Researcher: The target is a (2Fe-2S) ferredoxin domain-containing protein from a Leptospiraceae bacterium.

Target sequence: MENYYESHIFVCENQREPGKRISCGNQNSLEIRNYLKSEVKGRGLSKKIRINSSGCLDRCEEGPVLVAYPKGDWFCIHNLEEAERFLENYVYSENKESISNLELKKTRE

Starting nanobody, numbered sequentially: QVQLVESGGGLVQAGDSLRLSCAASGRTDSIGTMAWFRQAPGKEREFVAAILSFSGKTYYADSVRGRFTISKDNAKNTVNLRMNSLKSEDTAIYYCAANSFDSDGDGDSPSAYDYWGQGTQVTVSS

Co-folded model of the target and the binder:
């Protein structure tokens, strides 16, 4: 085993006061995180897949964002349908191309 | 602060059907998963079925798949277990359980559940 978790996913839940820079928490990221964690637990995969909350990941304007390790792939997930597609095609299988529309660039520029 | 109350247990004959209900009250908006477990005399508490709050997806132990159906009535915050084709080995105390979205552990483990009902006895005579 090369990593403690096969997939370790960090969901930005940073919230800012109204009128400040946009934040993932103000874009319903808590609901996305709760969905992802609940589905992984229900499927019996908690020892292999970890879903964590994070503070600001410095990409809130592209949010709601999450990042998945060990690969370092970034995604924007807006609703529960997209969250389900992320799980089925990225986390549970190696079908990232089918959700390329949700993927964010890994590098600046 | 979730309270769970089971009902519907009883004595039935092998081959009969029975429906268990679990009413949830309190902070029900925090519930991530609701499940049924059972414990036969001299045995450990074992997973029976679970239903996820968001997706409504259901999961079953192999021993009951195809015979039992878990469902949820969101308007009444009630989870039901319809048990068909009952066998003597289904005799047990059936417990309703619930966890929050923040709970750790997989849904088929009793340790993953924060709230438990008092249990209802199901006895299947041959």
């Amino acid at each position: 085993m090369e990593n403690y978790y096969e997939s370790h996913i960090f969901v930005c839940e940073n919230q800012r006061e109204p009128g400040k820079r946009i934040s993932c928490g103000n874009q319903n990221s808590l609901e996305i995180r709760n969905y992802l964690k609940s589905e992984v637990k229900g499927r019996g995969l908690s020892k292999k897949i970890r879903i964590n909350s994070s503070g600001c990941l410095d990409r809130c304007e592209e949010g709601p964002v999450l990042v998945a390790y060990p690969k370092g792939d970034w995604f924007c997930i807006h609703n529960l349908e997209e969250a389900e597609r992320f799980l089925e095609n990225y986390v549970y299988s190696e079908n990232k191309e089918s959700i390329s529309n949700l993927e964010l660039k890994k590098t600046r520029e | 602060q979730v309270q769970l109350v089971e009902s519907g247990g009883g004595l039935v004959q092998a081959g009969d059907s029975l429906r268990l209900s679990c009413a949830a009250s309190g902070r029900t908006d925090s519930i991530g998963t609701m499940a049924w477990f059972r414990q036969a005399p001299g045995k450990e508490r074992e997973f029976v079925a679970a239903i996820l709050s968001f997706s409504g997806k259901t999961y079953y132990a192999d021993s009951v798949r195809g015979r039992f159906t878990i469902s949820k009535d969101n308007a009444k915050n009630t989870v039901n277990l319809r048990m068909n084709s009952l066998k003597s080995e289904d005799t047990a105390i059936y417990y309703c359980a619930a966890n929050s979205f923040d709970s750790d552990g997989d849904g088929d483990s009793p340790s993953a559940y924060d709230y438990w009902g008092q249990g209802t006895q199901v006895t299947v005579s041959s």

Modeller: All structures and binding effects here are predictions, not laboratory measurements.

Researcher: What does N99D in CDR3 do?

Modeller: Computed binding goes up sharply, and this becomes the parent, the design that further edits build on. Asn99 only grazes the target's helical Lys41, whereas the similarly sized but negative Asp99 forms a salt bridge with it. The binder's Phe101 and Ser103 also gain backbone hydrogen bonds to target Lys37.

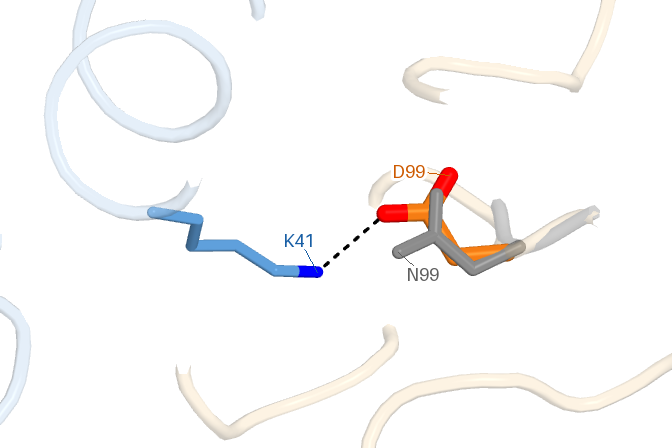
N99D beside target Lys41, with the old side chain gray, the new one orange and the target blue. The close-ups each come from a single predicted structure, whose polar contacts are dashed; the discussion ignores those that don't recur across predictions.

Researcher: And F101N, in the same loop?

Modeller: It is far inferior by the score, so the parent stays. Phe101 rests against target Asn34 and makes a backbone hydrogen bond to Lys37. With asparagine, the nanobody has no reliable placement, perhaps because a small amide cannot replace the ring's broad surface.

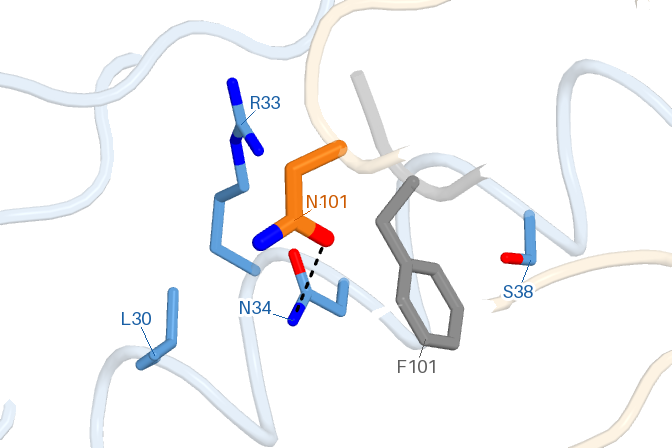
F101N near target Arg33, Asn34 and Ser38.

Researcher: What about F54L/D108E?

Modeller: Computed binding goes up, and both edits are kept. In CDR2, Leu54 retains phenylalanine's packing against target Asn34 and Tyr35 but drops Glu31 and Leu80. Binder position 108 makes no lasting contact either way. Elsewhere, binder Ser100 gains a backbone hydrogen bond to target Lys41, while Phe101 loses its bond to Lys37. Leucine may fit the helix more easily, but neither edit is tested alone.

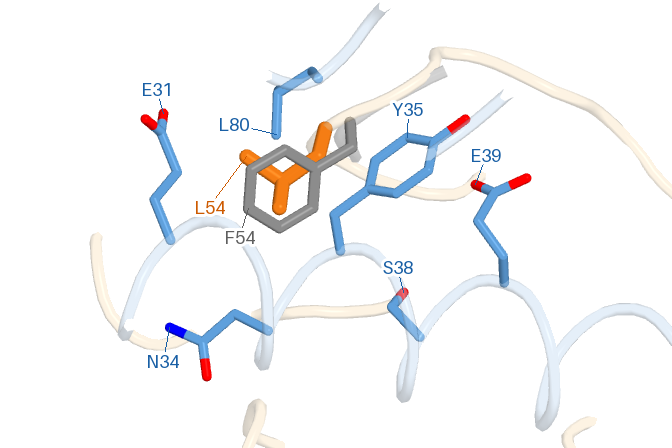
F54L near target Glu31, Asn34, Tyr35 and Leu80.

Researcher: How does L52Y/S55P/F101M fare?

Modeller: Computed binding goes down steeply. In the parent's CDR2, Leu52 lies against target Glu39 and Ser55 hydrogen-bonds to it. Tyrosine adds bulk, proline removes the hydroxyl, and methionine replaces the ring beside target Asn34 and Ser38. No dependable complex emerges, and any of these could be responsible.

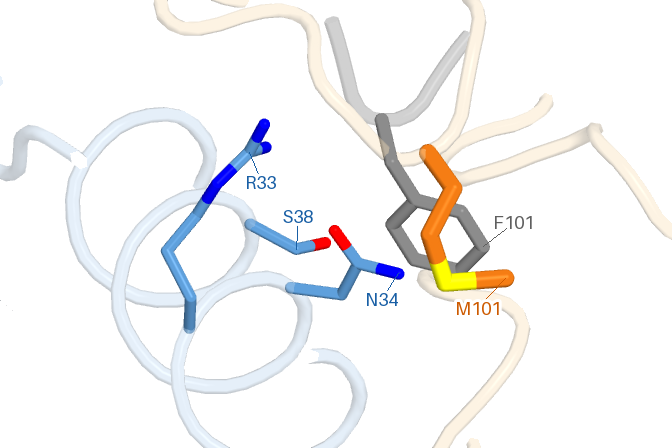
F101M laid onto the parent's pose, near target Arg33, Asn34 and Ser38.

Researcher: What happens with G105S in CDR3?

Modeller: This step is inferior by the score. Both residues merely brush target Lys41 and Ser46, but the backbone hydrogen bond between binder Gly107 and target Lys41 disappears. Glycine may permit a loop shape that serine disfavors.

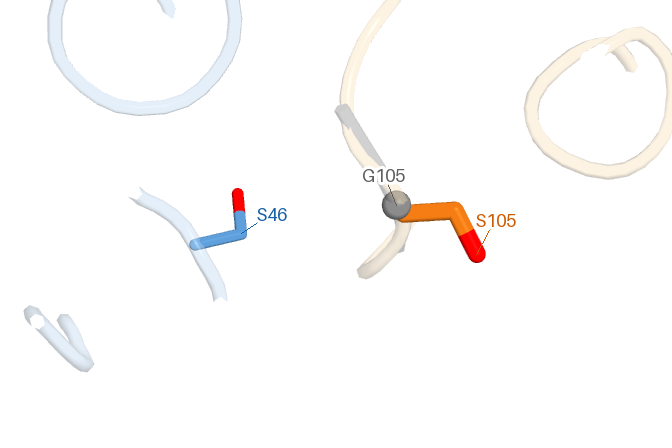
G105S beside target Ser46.

Researcher: And L52S/D104E/D106R?

Modeller: Computed binding goes far down, with no trustworthy pose. The parent's Asp104 forms salt bridges with target Lys37 and Arg50, while Asp106 hydrogen-bonds to the target loop at Leu45 and Ser46. Glutamate lengthens the first acid, arginine reverses the second's charge, and Ser52 offers less surface to target Glu39. Their effects cannot be separated.

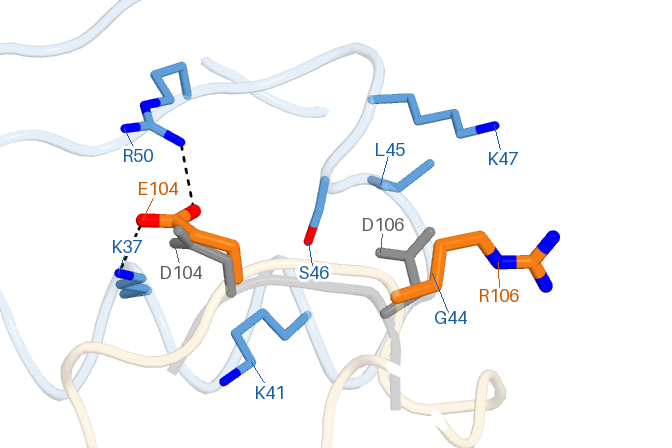
D106R and D104E near target Lys37, Leu45, Ser46 and Arg50.

Researcher: What comes of F101N/D102S/G107A?

Modeller: By the score, it is inferior to the parent. Asn101 still touches target Asn34 but loses phenylalanine's contacts with Arg33 and Ser38. Ser102 gives up a salt bridge to target Arg33. Ala107 preserves the backbone bond to target Lys41, though binder Ser100 loses its own. The earlier F101N result makes that edit the likeliest cause.

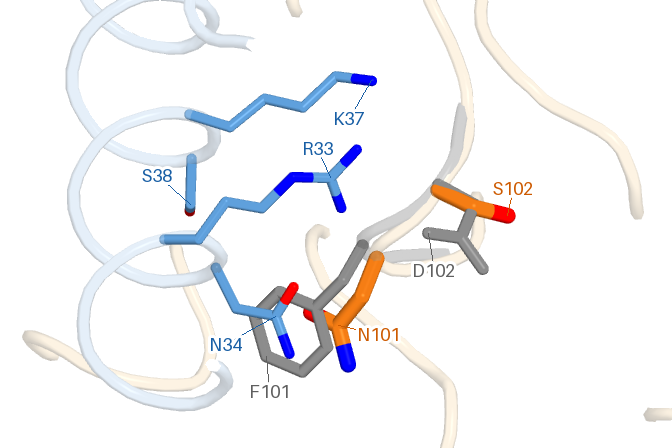
F101N and D102S near target Arg33, Asn34, Lys37 and Ser38.

Researcher: What about F101V alone?

Modeller: Computed binding goes down heavily, and the pose becomes uncertain. Valine is hydrophobic but short and branched, so it probably cannot cover target Asn34 and Ser38 as the ring does.

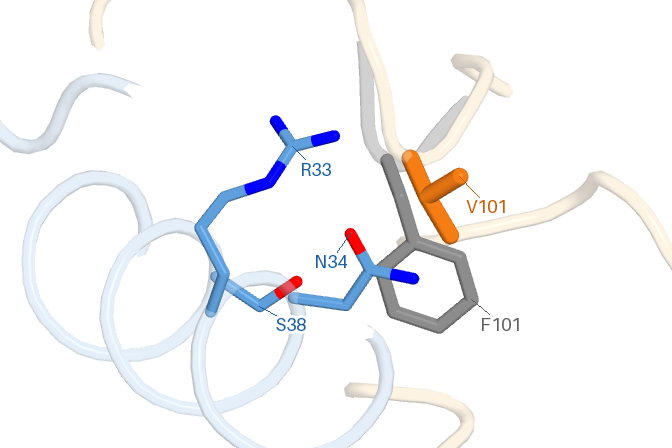
F101V near target Arg33, Asn34 and Ser38.

Researcher: How about Y59F/S103T/G105S?

Modeller: That is far inferior by the score. The parent's Tyr59, in CDR2, lies against target Gly42, and its Ser103 makes a backbone bond to target Lys41. The edits remove tyrosine's hydroxyl and add bulk within CDR3, leaving no credible placement. G105S alone costs less, suggesting that at least one companion contributes.

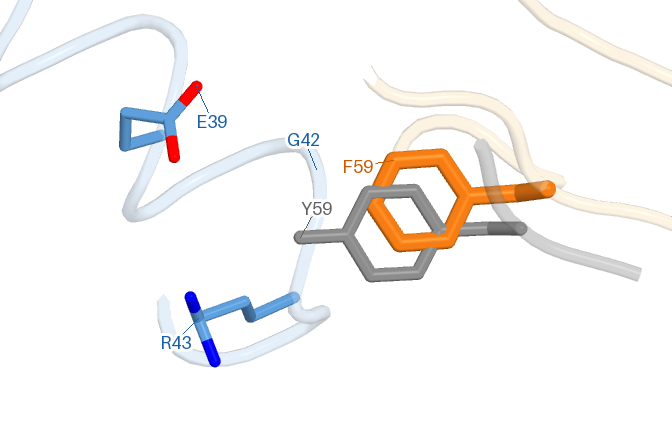
Y59F near target Glu39, Gly42 and Arg43.

Researcher: And S55N/Y59D/D106S?

Modeller: Computed binding goes down greatly. The edits alter the hydrogen-bond partner of target Glu39, remove the ring over Gly42, and take away the carboxylate facing Leu45 and Ser46. Without a settled pose, it is unclear which matters most.

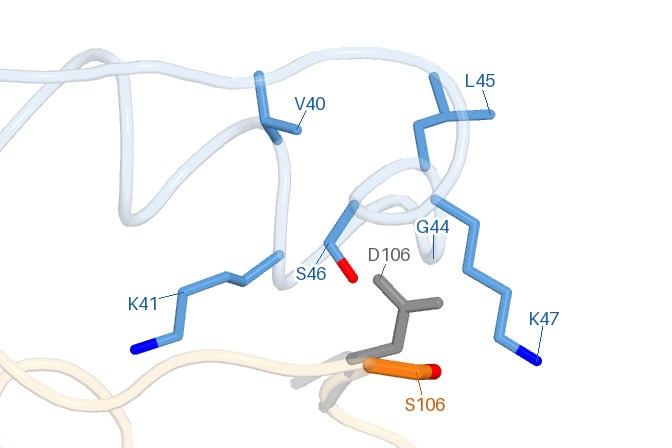
D106S laid onto the parent's pose, near target Gly44, Leu45 and Ser46.

Researcher: What does L54W/G107E give?

Modeller: A design far inferior by the score, with no clear docking position. Tryptophan may be too large where Leu54 meets target Asn34 and Tyr35, and glutamate adds size and charge where Gly107 bonds to the backbone of target Lys41.

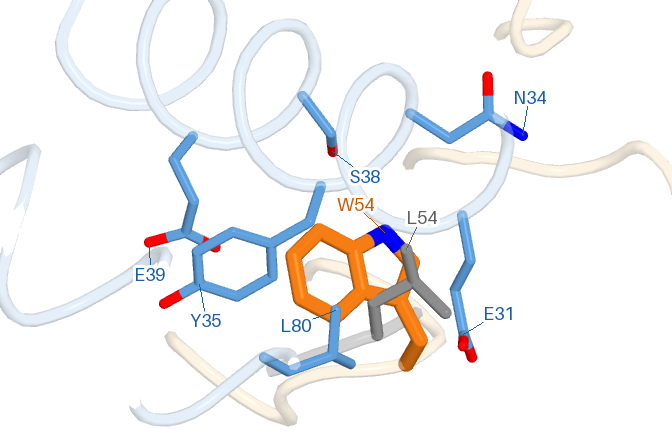
L54W laid onto the parent's pose, near target Asn34 and Tyr35.

Researcher: And L54R/D104G?

Modeller: Computed binding again goes far down. Arginine puts a charge into the packing site at target Asn34 and Tyr35, while glycine deletes the acid bridging Lys37 and Arg50. Either could hurt, but the complex is too uncertain to tell.

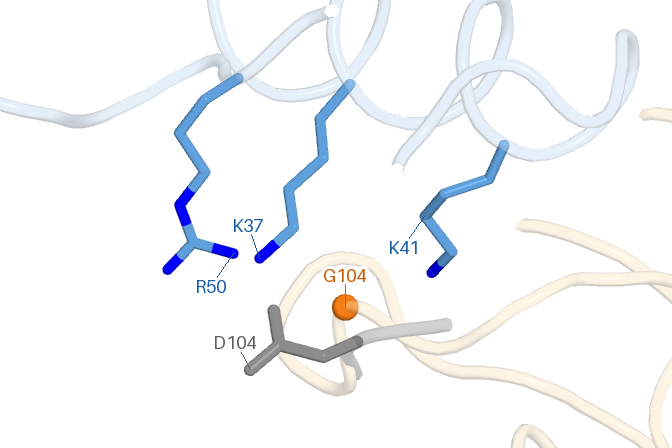
D104G laid onto the parent's pose, near target Lys37, Lys41 and Arg50.

Researcher: How does S100T/D102S/G107A fare?

Modeller: It is superior by the score and becomes the parent. Thr100 loses serine's backbone bond to target Lys41, and Ser102 loses the Arg33 salt bridge while keeping its backbone bond to Lys37. Ala107 holds on to target Lys41. Binder Phe101 regains a backbone bond to target Lys37 but leaves Ser38. These contacts do not readily explain the gain. Still, D102S/G107A also appeared alongside F101N, which further implicates the missing ring in that decline.

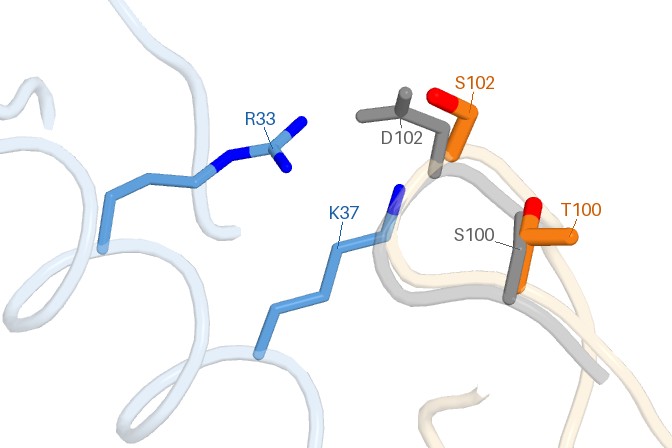
D102S and S100T with target Arg33 and Lys37.

Researcher: What about L52K/Y59N in CDR2?

Modeller: Computed binding goes down sharply. Lys52 forms a salt bridge with target Glu39 and touches Ser38, and Asn59 hydrogen-bonds to the backbone of target Gly42. However, the packing of both Leu52 and Tyr59 against Gly42 is gone. Polar groups are costly to pull out of water, so the new bonds may not repay that loss.

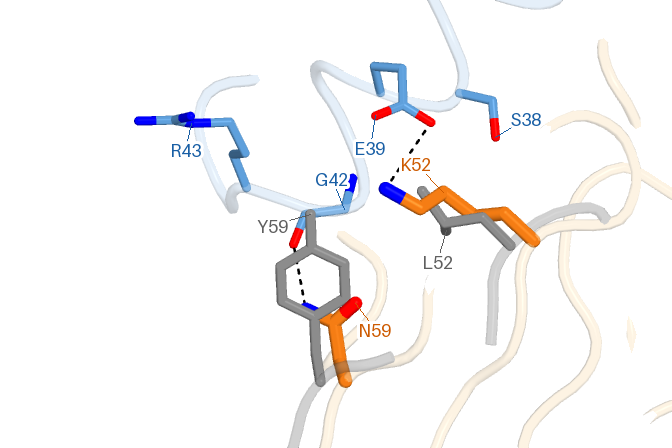
L52K and Y59N near target Ser38, Glu39 and Gly42.

Researcher: And L52E/Y59L/F101L?

Modeller: By the score it is far inferior, and no convincing pose forms. Glu52 could repel target Glu39, while leucines replace the rings against target Gly42 and Asn34. This step isolates none of those effects.

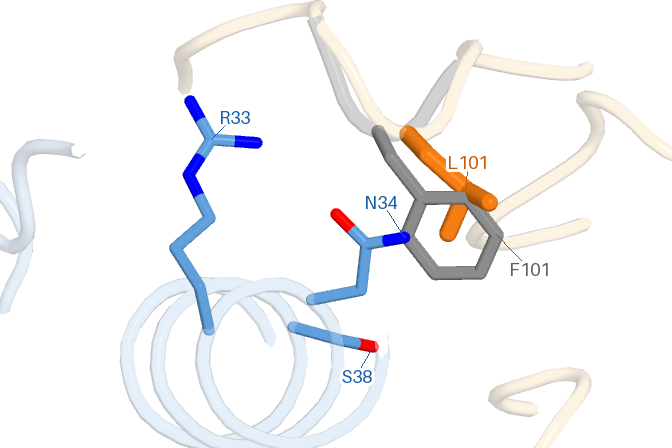
F101L laid onto the parent's pose, near target Arg33, Asn34 and Ser38.

Researcher: What happens with T100L/S102V/D106N?

Modeller: Computed binding goes down a long way, leaving the placement unresolved. Leucine and valine replace small polar residues near target Lys41 and Lys37. Asn106 keeps aspartate's shape but lacks the charge that may strengthen its hydrogen bonds to target Leu45 and Ser46.

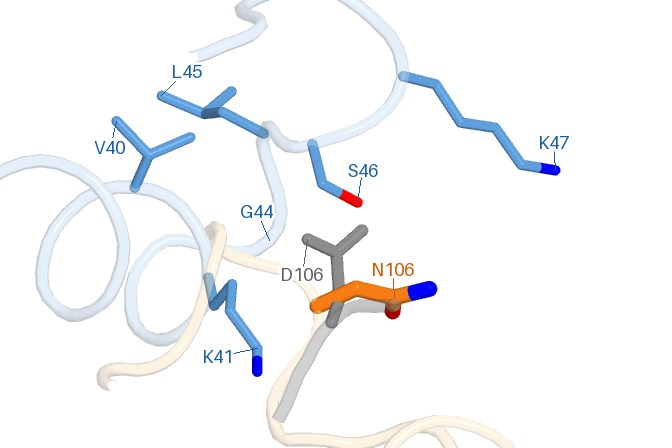
D106N laid onto the parent's pose, near target Gly44, Leu45 and Ser46.

Researcher: And L54W alone?

Modeller: It is far inferior by the score. Trp54 keeps target Asn34 and reaches Glu31, but loses leucine's contact with Tyr35. The larger ring apparently fits this helix face poorly.

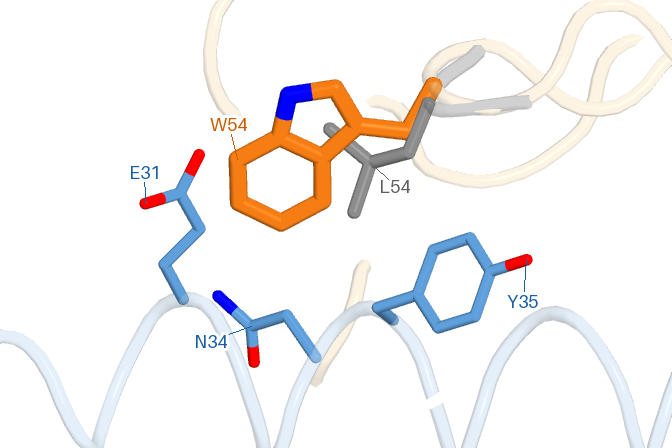
L54W near target Glu31, Asn34 and Tyr35.

Researcher: Which design is best overall?

Modeller: The one carrying F54L/N99D/S100T/D102S/G107A/D108E, which is far superior to the start by the score and has a confidently predicted interface.

Its sequence: QVQLVESGGGLVQAGDSLRLSCAASGRTDSIGTMAWFRQAPGKEREFVAAILSLSGKTYYADSVRGRFTISKDNAKNTVNLRMNSLKSEDTAIYYCAADTFSSDGDAESPSAYDYWGQGTQVTVSS

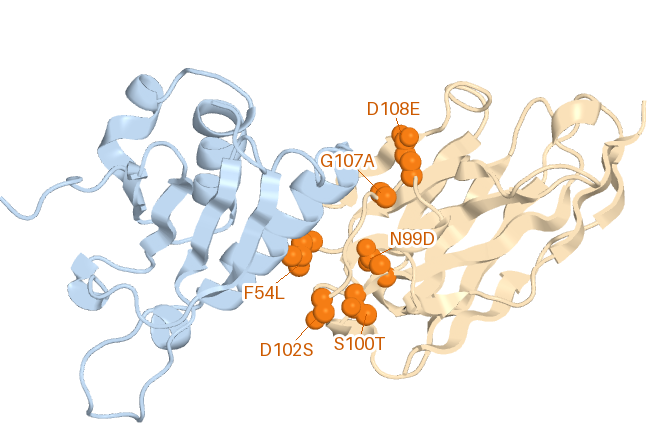
The final complex, with the target pale blue, the binder pale orange and side chains that differ from the start as orange spheres.

Researcher: What does this target want from a binder?

Modeller: The predictions favor well-placed acids in CDR3: Asp99 for target Lys41, Asp104 for Lys37 and Arg50, and Asp106 for the loop from Gly44 to Ser46. Only Asp99 is supported by an isolated edit, and the acid at 102 appears dispensable. They also favor aromatic Phe101 against target Asn34, glycine at 105, and small residues at 102, 103 and 107, whose backbones bond to target Lys37 or Lys41.

In CDR2, they favor Leu54 against target Asn34 and Tyr35, with Leu52 and Tyr59 covering target Gly42. Binder Ser55 hydrogen-bonds to target Glu39, and binder Lys57 pairs with Glu39 and Glu84. The predictions argue against shrinking Phe101, putting tryptophan at 54, or trading the packing at 52 and 59 together for polar contacts.